# A nanobody against a Porphyromonadaceae TonB-dependent receptor

A loop histidine, whose ring can both hydrogen-bond and pack, stood out at this site on a TonB-dependent receptor from a Porphyromonadaceae bacterium. Beside its loop lay strands mixing hydrophobic and charged side chains.

Target, possibly a single domain of the receptor: MKKILITGLFLLSMLQLSAQELAGAFKEGNDSISFAGNKVIFNLSDFSGLSNIKTGEGEFEQTGRYLLVHTNTYSGEKSSFEPSDATLKDSTVIKVVSNNHYVLPGILVELLNKSHKTIAGKVSDENGIVYVEKDPKIVHIKISALGYDEIEFPYNPQQDYLVSVVKKDIIENQTVAFKIDKPDEETLSILLLSDEFEAKNNLEKALEKLDKRAVKNNQLPKQLKKVYIPIYYR

Starting nanobody: EVQLQASGGGLVQPGGSLRLSCAASGIISRISMMSWYRQAPGKQREVVATIFSSGRITYQDSVEGRFTISRDMAKNTVYLQMNSLKPEDTAVYFCNALVKGDSFYDYWGQGTQVTVSS

The two are predicted to dock like this:
């Protein structure tokens, strides 16, 4: 009697947990993930100890304890540039700012040839400014700083540039693999396994390999809390 | 050179609205972006909203959805419409323009006080 009832209730609870749809928003500090239908948006700080936010959005699928996010083109703010007519004969002027419009000193600006090889690099000054001597070998300008969304654009020697960079590592058109767990209804445990996941022949075997590597490397998941925001108090 | 004249500050109750104006004169054709900054007592100056010459707009997270930056090209004036004001919005508000000459140069208007108090 009691054994059958306890076993039945336990099995029903496990079935309900395993069948539970991922929905709603989970946050902890600057970390977040939100599920709506088959869509997900995530903003998760780097699990490697570097301070940057990995960001992506797209459709997701769940297989066991693994979450696969197929990121598409990011709909939010990305790094951008705005050209203006050049005023110096022998130099190009580049101003680097954040998307919050703060001046960014110490940002590496790379000058690329037609093969996309770096032929020179300069660092922005305390006013966020780089002066580049004009050179016909320069074909592209690239700004890639740790924790910022990378931008590369064609160089025109008749132009100067205002470049706005976003402090996010934006992941587009990739499969991002996470390990997830819900220890209770209020908590999502999440660990990044790969931001460039490719399954060759066996999806589950590939994910298990990444999971074992994460354990071997003592990688720890983030604990995110469910967000409840009353609409009627807005 | 560019000269900026900011106006429109004042005292309002929480939930109220104000509209700030920043009129630009001088070499305005070379303005790359215009921004509103604010500085509360004892705090560092922070950016609130920016409009780029391209028309692209960005906001500080704490004001997005409540504040709207816009530009009247005929009057060379940038506006900040501030709705649903909170006591934490109390600050001196400054207009800024980033101007492209031989380099990039910042120009600042004088501040206008915004006070949100019951």
């Amino acid at each position: 009697m009691k054994k059958i009832l306890i076993t039945g209730l336990f099995l029903l609870s496990m079935l309900q947990l395993s069948a539970q749809e991922l929905a709603g928003a989970f946050k902890e500090g600057n970390d977040s993930i939100s599920f709506a239908g088959n869509k997900v948006i995530f903003n998760l700080s780097d699990f490697s100890g570097l301070s940057n936010i990995k960001t992506g959005e797209g459709e997701f699928e769940q297989t066991g304890r693994y979450l696969l996010v197929h990121t598409n083109t990011y709909s939010g703010e990305k790094s951008s540039f705005e050209p203006s007519d050049a005023t110096l004969k022998d130099s190009t002027v580049i101003k680097v700012v954040s998307n919050n419009h703060y001046v960014l000193p110490g940002i590496l600006v790379e000058l690329l040839n037609k093969s996309h090889k770096t032929i020179a690099g300069k660092v922005s000054d305390e006013n966020g400014i780089v002066y580049v001597e004009k050179d016909p070998k320069i074909v592209h300008i690239k700004i890639s700083a740790l924790g910022y969304d990378e931008i590369e654009f064609p160089y025109n020697p008749q132009q100067d540039y205002l470049v706005s960079v976003v402090k996010k590592d934006i992941i587009e058109n990739q499969t991002v693999a996470f390990k997830i767990d819900k220890p209770d209804e209020e908590t999502l445990s999440i660990l990044l396994l790969s931001d460039e996941f490719e399954a060759k022949n066996n999806l589950e075997k590939a994910l298990e390999k990444l999971d074992k590597r994460a354990v071997k490397n003592n990688q720890l998941p983030k604990q995110l809390k469910k967000v409840y925001i009353p609409i009627y108090y807005r | 050179e560019v000269q900026l004249q900011a106006s429109g500050g004042g005292l309002v109750q929480p939930g109220g609205s104000l509209r700030l104006s920043c009129a630009a004169s001088g070499i305005i054709s070379r303005i790359s972006m215009m921004s509103w900054y604010r500085q509360a007592p004892g705090k560092q100056r922070e950016v609130v909203a920016t409009i780029f010459s391209s028309g692209r707009i960005t906001y500080q997270d704490s004001v997005e959805g409540r504040f709207t930056i816009s530009r009247d090209m005929a009057k060379n004036t940038v506006y900040l419409q501030m709705n649903s004001l909170k006591p934490e919005d109390t600050a001196v508000y400054f207009c800024n323009a980033l101007v492209k000459g031989d380099s990039f140069y910042d120009y600042w208007g004088q501040g206008t006080q915004v006070t949100v108090s019951s």

Nothing was tested at the bench: all structures and effects on binding were computed. Numbering is sequential along each chain, with no antibody scheme.

Initially, the nanobody's CDR2 met that histidine, H101, and the target's E82, while CDR3 lay across the target's T87, V93, K95 and D160 to L162. Each variant was compared with its parent, the best design up to that point.

## 1. D102S and F104T

Together, D102S and F104T in CDR3 greatly reduced predicted binding, and the starting design remained the parent. The binder's D102 had rested against target L88, and its F104 against target V93, K95, Y161 and L162. The variant could not be placed reliably. Threonine probably covered too little of that largely hydrophobic patch, although neither substitution was tested alone.

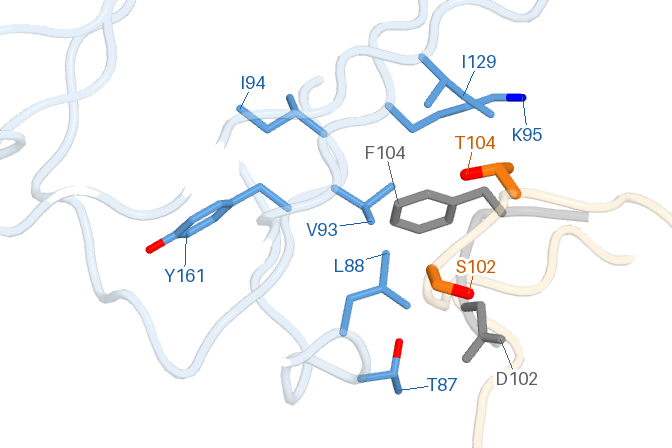
F104T and D102S overlaid on the parent's pose near L88, V93, K95 and Y161, with old side chains gray, new ones orange and target residues blue. Throughout, dashed lines are the polar contacts of just the one model drawn; some don't hold up in repeat predictions, and the text doesn't count them.

## 2. I57L, T58D, K100Q and S103I

With I57L and T58D in CDR2 and K100Q and S103I in CDR3, the nanobody was far less likely to bind, by the model, and the variant was dropped. Binder I57 had made no lasting contact, but T58 had hydrogen-bonded to target H101, and S103 to target Y131. Binder K100 had formed a salt bridge with target D160 and a hydrogen bond with T87. Glutamine lacks that charge and isoleucine has no hydroxyl, but without a dependable pose the cause stayed open.

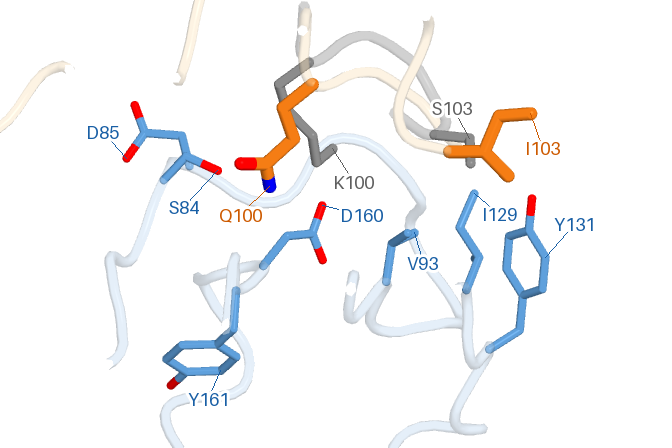
K100Q and S103I overlaid on the parent's pose near target D160 and Y131.

## 3. S32F

S32F in CDR1 was predicted to stabilize the complex, and this variant became the parent. Serine had only grazed target E82 and L162, whereas phenylalanine packed against both and against S84, probably filling unused space. Elsewhere, binder R45 gained a backbone hydrogen bond to target Y102, and binder F104 reached target I129. Losses included the salt bridge from binder R56 to target E77 and the packing of binder F52 on target L162.

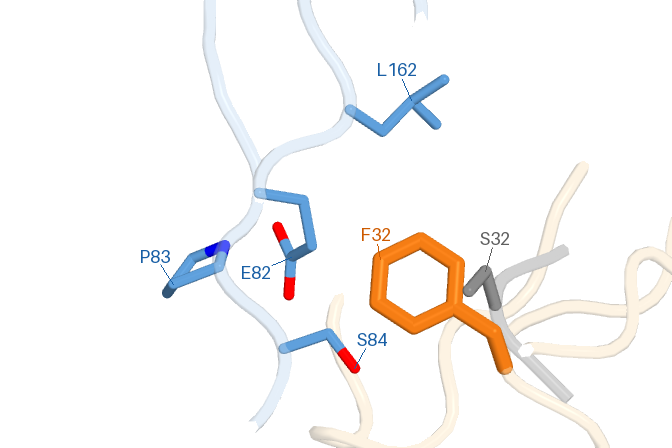
S32F beside target E82, S84 and L162.

## 4. K100Q and S103I

On the new parent, K100Q and S103I were predicted to destabilize the complex severely and were not kept. No convincing pose emerged, so this pair was damaging even without the CDR2 changes of variant 2. Binder S103 had only brushed target V93, I129 and Y131, making the loss of K100's charge opposite target D160 a tempting explanation, though an unproven one.

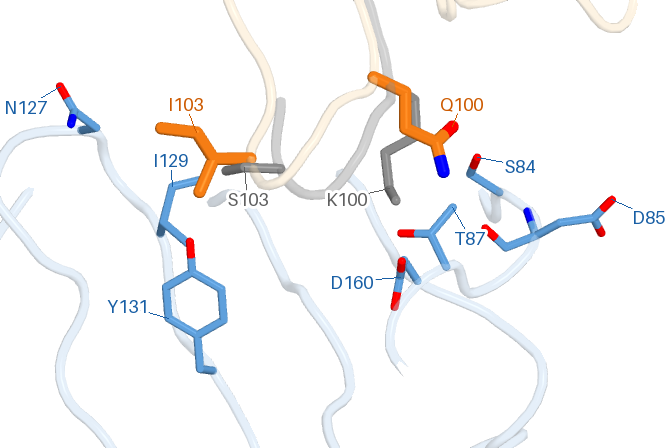
K100Q and S103I overlaid on the parent's pose near target T87, D160, I129 and Y131.

## 5. F32N

F32N reduced predicted binding, so phenylalanine stayed. Asparagine made only glancing contact with target S84 and L162 and lost E82. Binder F52 regained target L162, but binder M33 lost it, and R45 lost its bond to target Y102. Like serine, this small polar residue apparently could not replace a broad ring.

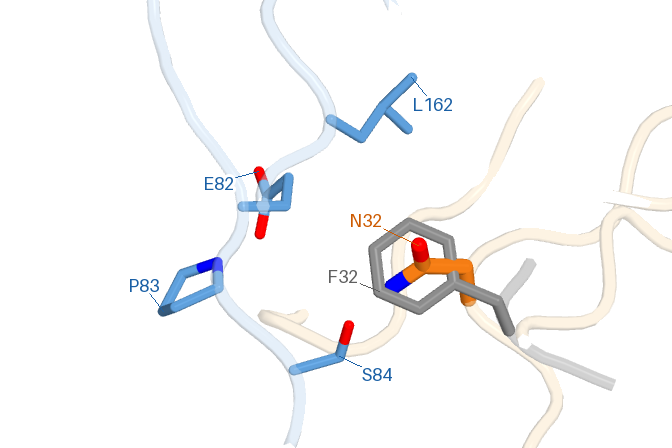
F32N beside target E82, S84 and L162.

## 6. S103G

S103G alone made the nanobody much less likely to bind, by the model, and was discarded. The variant had no reliable pose, which serine's faint contacts with target V93, I129 and Y131 did not explain. Glycine may have loosened CDR3. This sensitivity also meant that S103I could have contributed in variants 2 and 4.

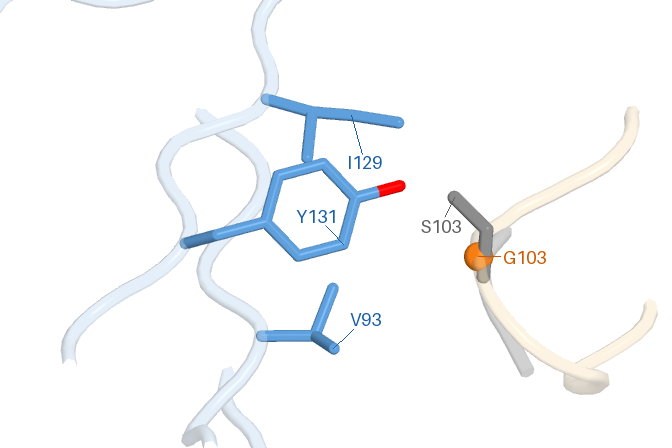
S103G near target V93, I129 and Y131.

## 7. K100T, G101S, D102Y and S103P

Predicted binding fell sharply with K100T, G101S, D102Y and S103P, and the parent was retained. This CDR3 stretch had held target D160 through K100, T87 through K100 and a backbone bond at G101, and L88 through D102. The variant found no dependable position. Threonine removed the charge and proline may have bent the loop, but the effects could not be separated.

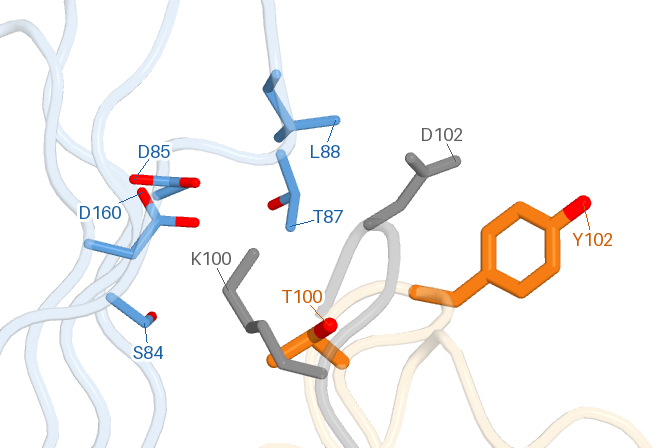
K100T and D102Y near target T87, L88 and D160.

## 8. F52N, L98G, K100Y and S103G

Combining F52N in CDR2 with L98G, K100Y and S103G in CDR3 was predicted to destabilize the complex greatly, and none was carried forward. Binder F52 had packed against target E82, L98 against K95 and L162, and K100 had paired with D160. The pose became uncertain, but S103G had done that alone, so little could be learned about the others.

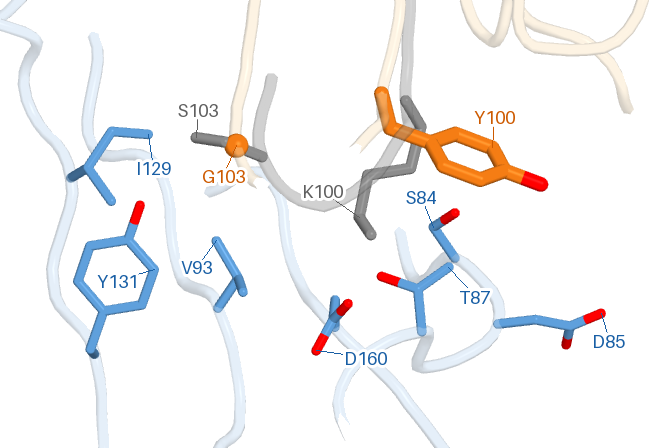
K100Y and S103G overlaid on the parent's pose near target T87, D160 and Y131.

## 9. F52T

F52T in CDR2 strongly reduced predicted binding and was set aside. Phenylalanine had lain against target E82, which threonine scarcely reached. A glutamate offers a nonpolar stem as well as a charge, and threonine was probably too short to cover it.

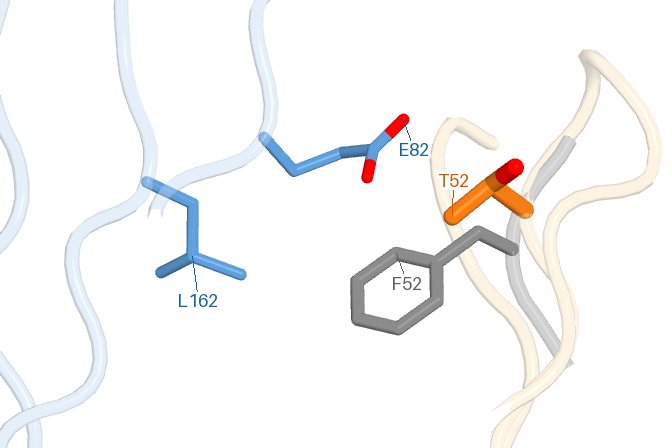
F52T near target E82 and L162.

## 10. M33Q and K100N

The variant carrying M33Q in CDR1 and K100N in CDR3 was far less likely to bind, by the model, so the parent stood. Binder M33 had packed against target H101 and L162, and K100 had engaged T87 and D160. No trustworthy pose was found. A polar amide beside the leucine, the lost salt bridge, or both could have been responsible.

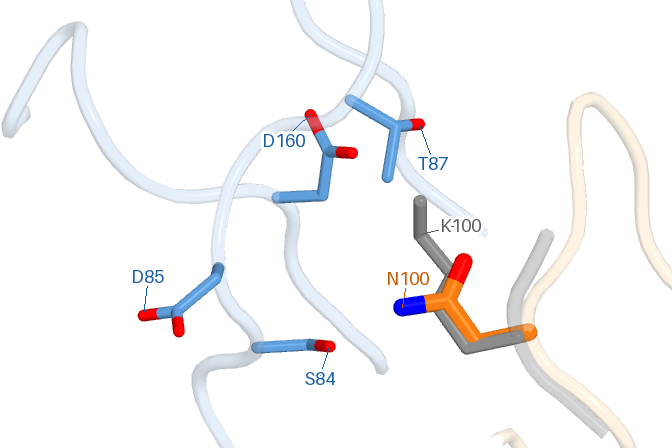
K100N overlaid on the parent's pose near target T87 and D160.

## 11. L98M and G101D

L98M and G101D in CDR3 improved predicted binding, and both passed into the next parent. Binder M98 kept leucine's contact with target K95 but lost L162, while binder D101 preserved the backbone bond to T87. Binder D102 and F104 lost target L88 and I129, respectively, and binder D61 came near the like-charged target E77. These contacts did not explain the gain; replacing glycine may have stiffened the loop.

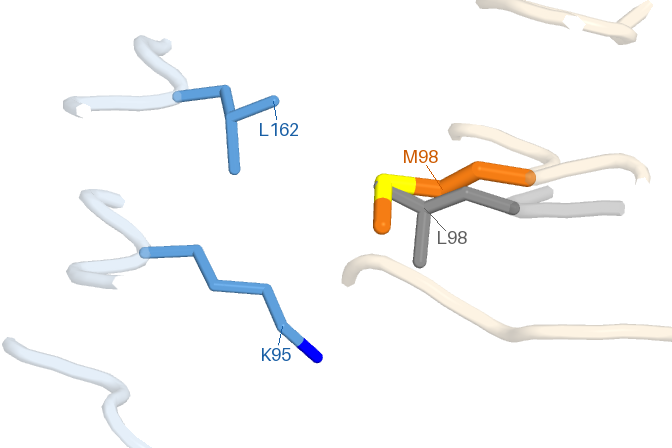
L98M near target K95 and L162.

## 12. F52L, N96F, M98L and F104Y

F52L in CDR2, with N96F, M98L and F104Y in CDR3, was predicted to stabilize the complex, making this variant the parent. Binder Y104 kept the old ring's packing and extended it to target I129 and D160. It also hydrogen-bonded to target S84 and the backbone of Y161 and L162, suggesting that a hydroxyl suited the patch's polar edge.

Binder F96 packed against target H101, where asparagine had made no stable contact. The restored L98 exchanged target K95 for H101 and L162, and L52 maintained the packing on E82. In the framework, Y37 gained packing on target N100, and R45 bonded to the backbone of N100 and H101. Binder M33 lost its packing on H101, Y37 its hydrogen bond there, and F32 its contact with L162. No single substitution could be credited.

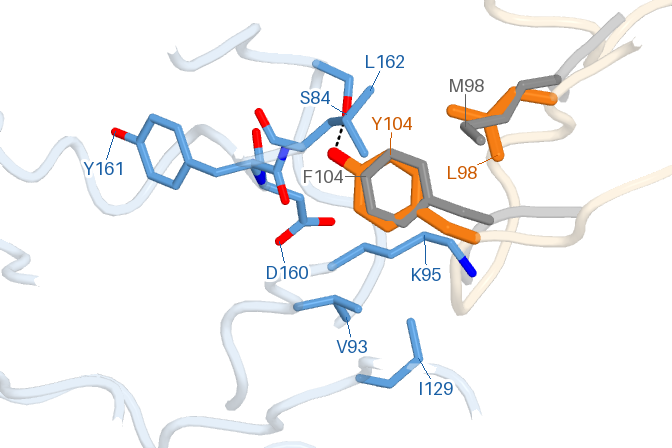
F104Y and M98L among target S84, V93, K95, I129 and D160 to L162.

## 13. F32L and D106K

F32L in CDR1 and D106K in CDR3 together caused a large drop in predicted binding, leaving the parent in place. Binder F32 had covered target E82 and S84. Binder D106 had formed a salt bridge with target K95, while hydrogen-bonding to and packing against H101. The variant could not be positioned with confidence. Lysine would probably repel K95, though the smaller residue at 32 may also have mattered.

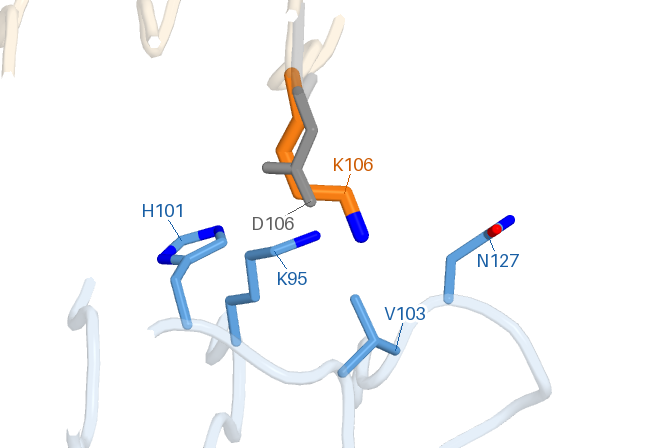
D106K overlaid on the parent's pose near target K95 and H101.

## 14. D101G and D106R

D101G and D106R in CDR3 were predicted to destabilize the complex heavily and were not adopted. The pose was again unreliable. Glycine at binder position 101 had made the same backbone bond to target T87 in earlier parents, so suspicion fell mainly on arginine, another positive charge facing target K95. The reversal was not tested alone.

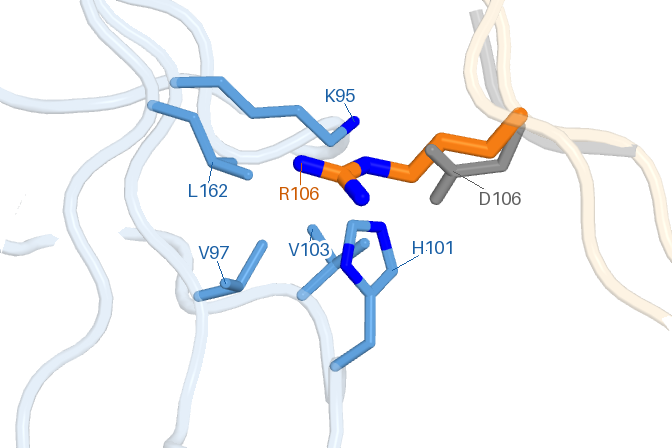
D106R overlaid on the parent's pose near target K95 and H101.

## The final design and what the target wants

Variant 12 was the best overall, carrying S32F, F52L, N96F, G101D and F104Y. Its interface was modelled with confidence, and its predicted binding was greatly improved over the start.

Final nanobody: EVQLQASGGGLVQPGGSLRLSCAASGIISRIFMMSWYRQAPGKQREVVATILSSGRITYQDSVEGRFTISRDMAKNTVYLQMNSLKPEDTAVYFCFALVKDDSYYDYWGQGTQVTVSS

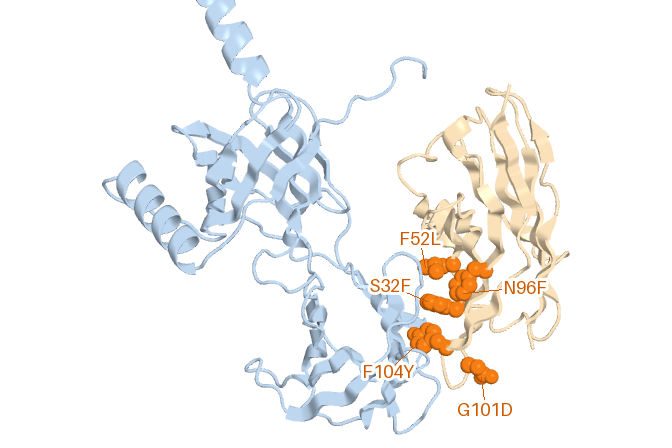
The final complex, with the target pale blue, the binder pale orange and side chains that differ from the start as orange spheres.

The predictions favored nonpolar bulk around target E82 and S84: phenylalanine at binder position 32, and leucine or phenylalanine at 52. Short polar residues at either position fared worse. The target's V93, I129, Y161 and L162 patch suited an aromatic at binder 104, finally a tyrosine that also made hydrogen bonds. Target H101 was surrounded by binder Y37, F96, L98 and D106, while framework R45 held its loop's backbone.

The favored designs also matched charges, with binder K100 opposite target D160, R56 opposite E82 and D106 opposite K95. Every variant that replaced K100 or made 106 positive fared far worse, though always alongside other substitutions. The predictions therefore favored preserving those charges, keeping serine at binder 103, and avoiding glycine there in particular.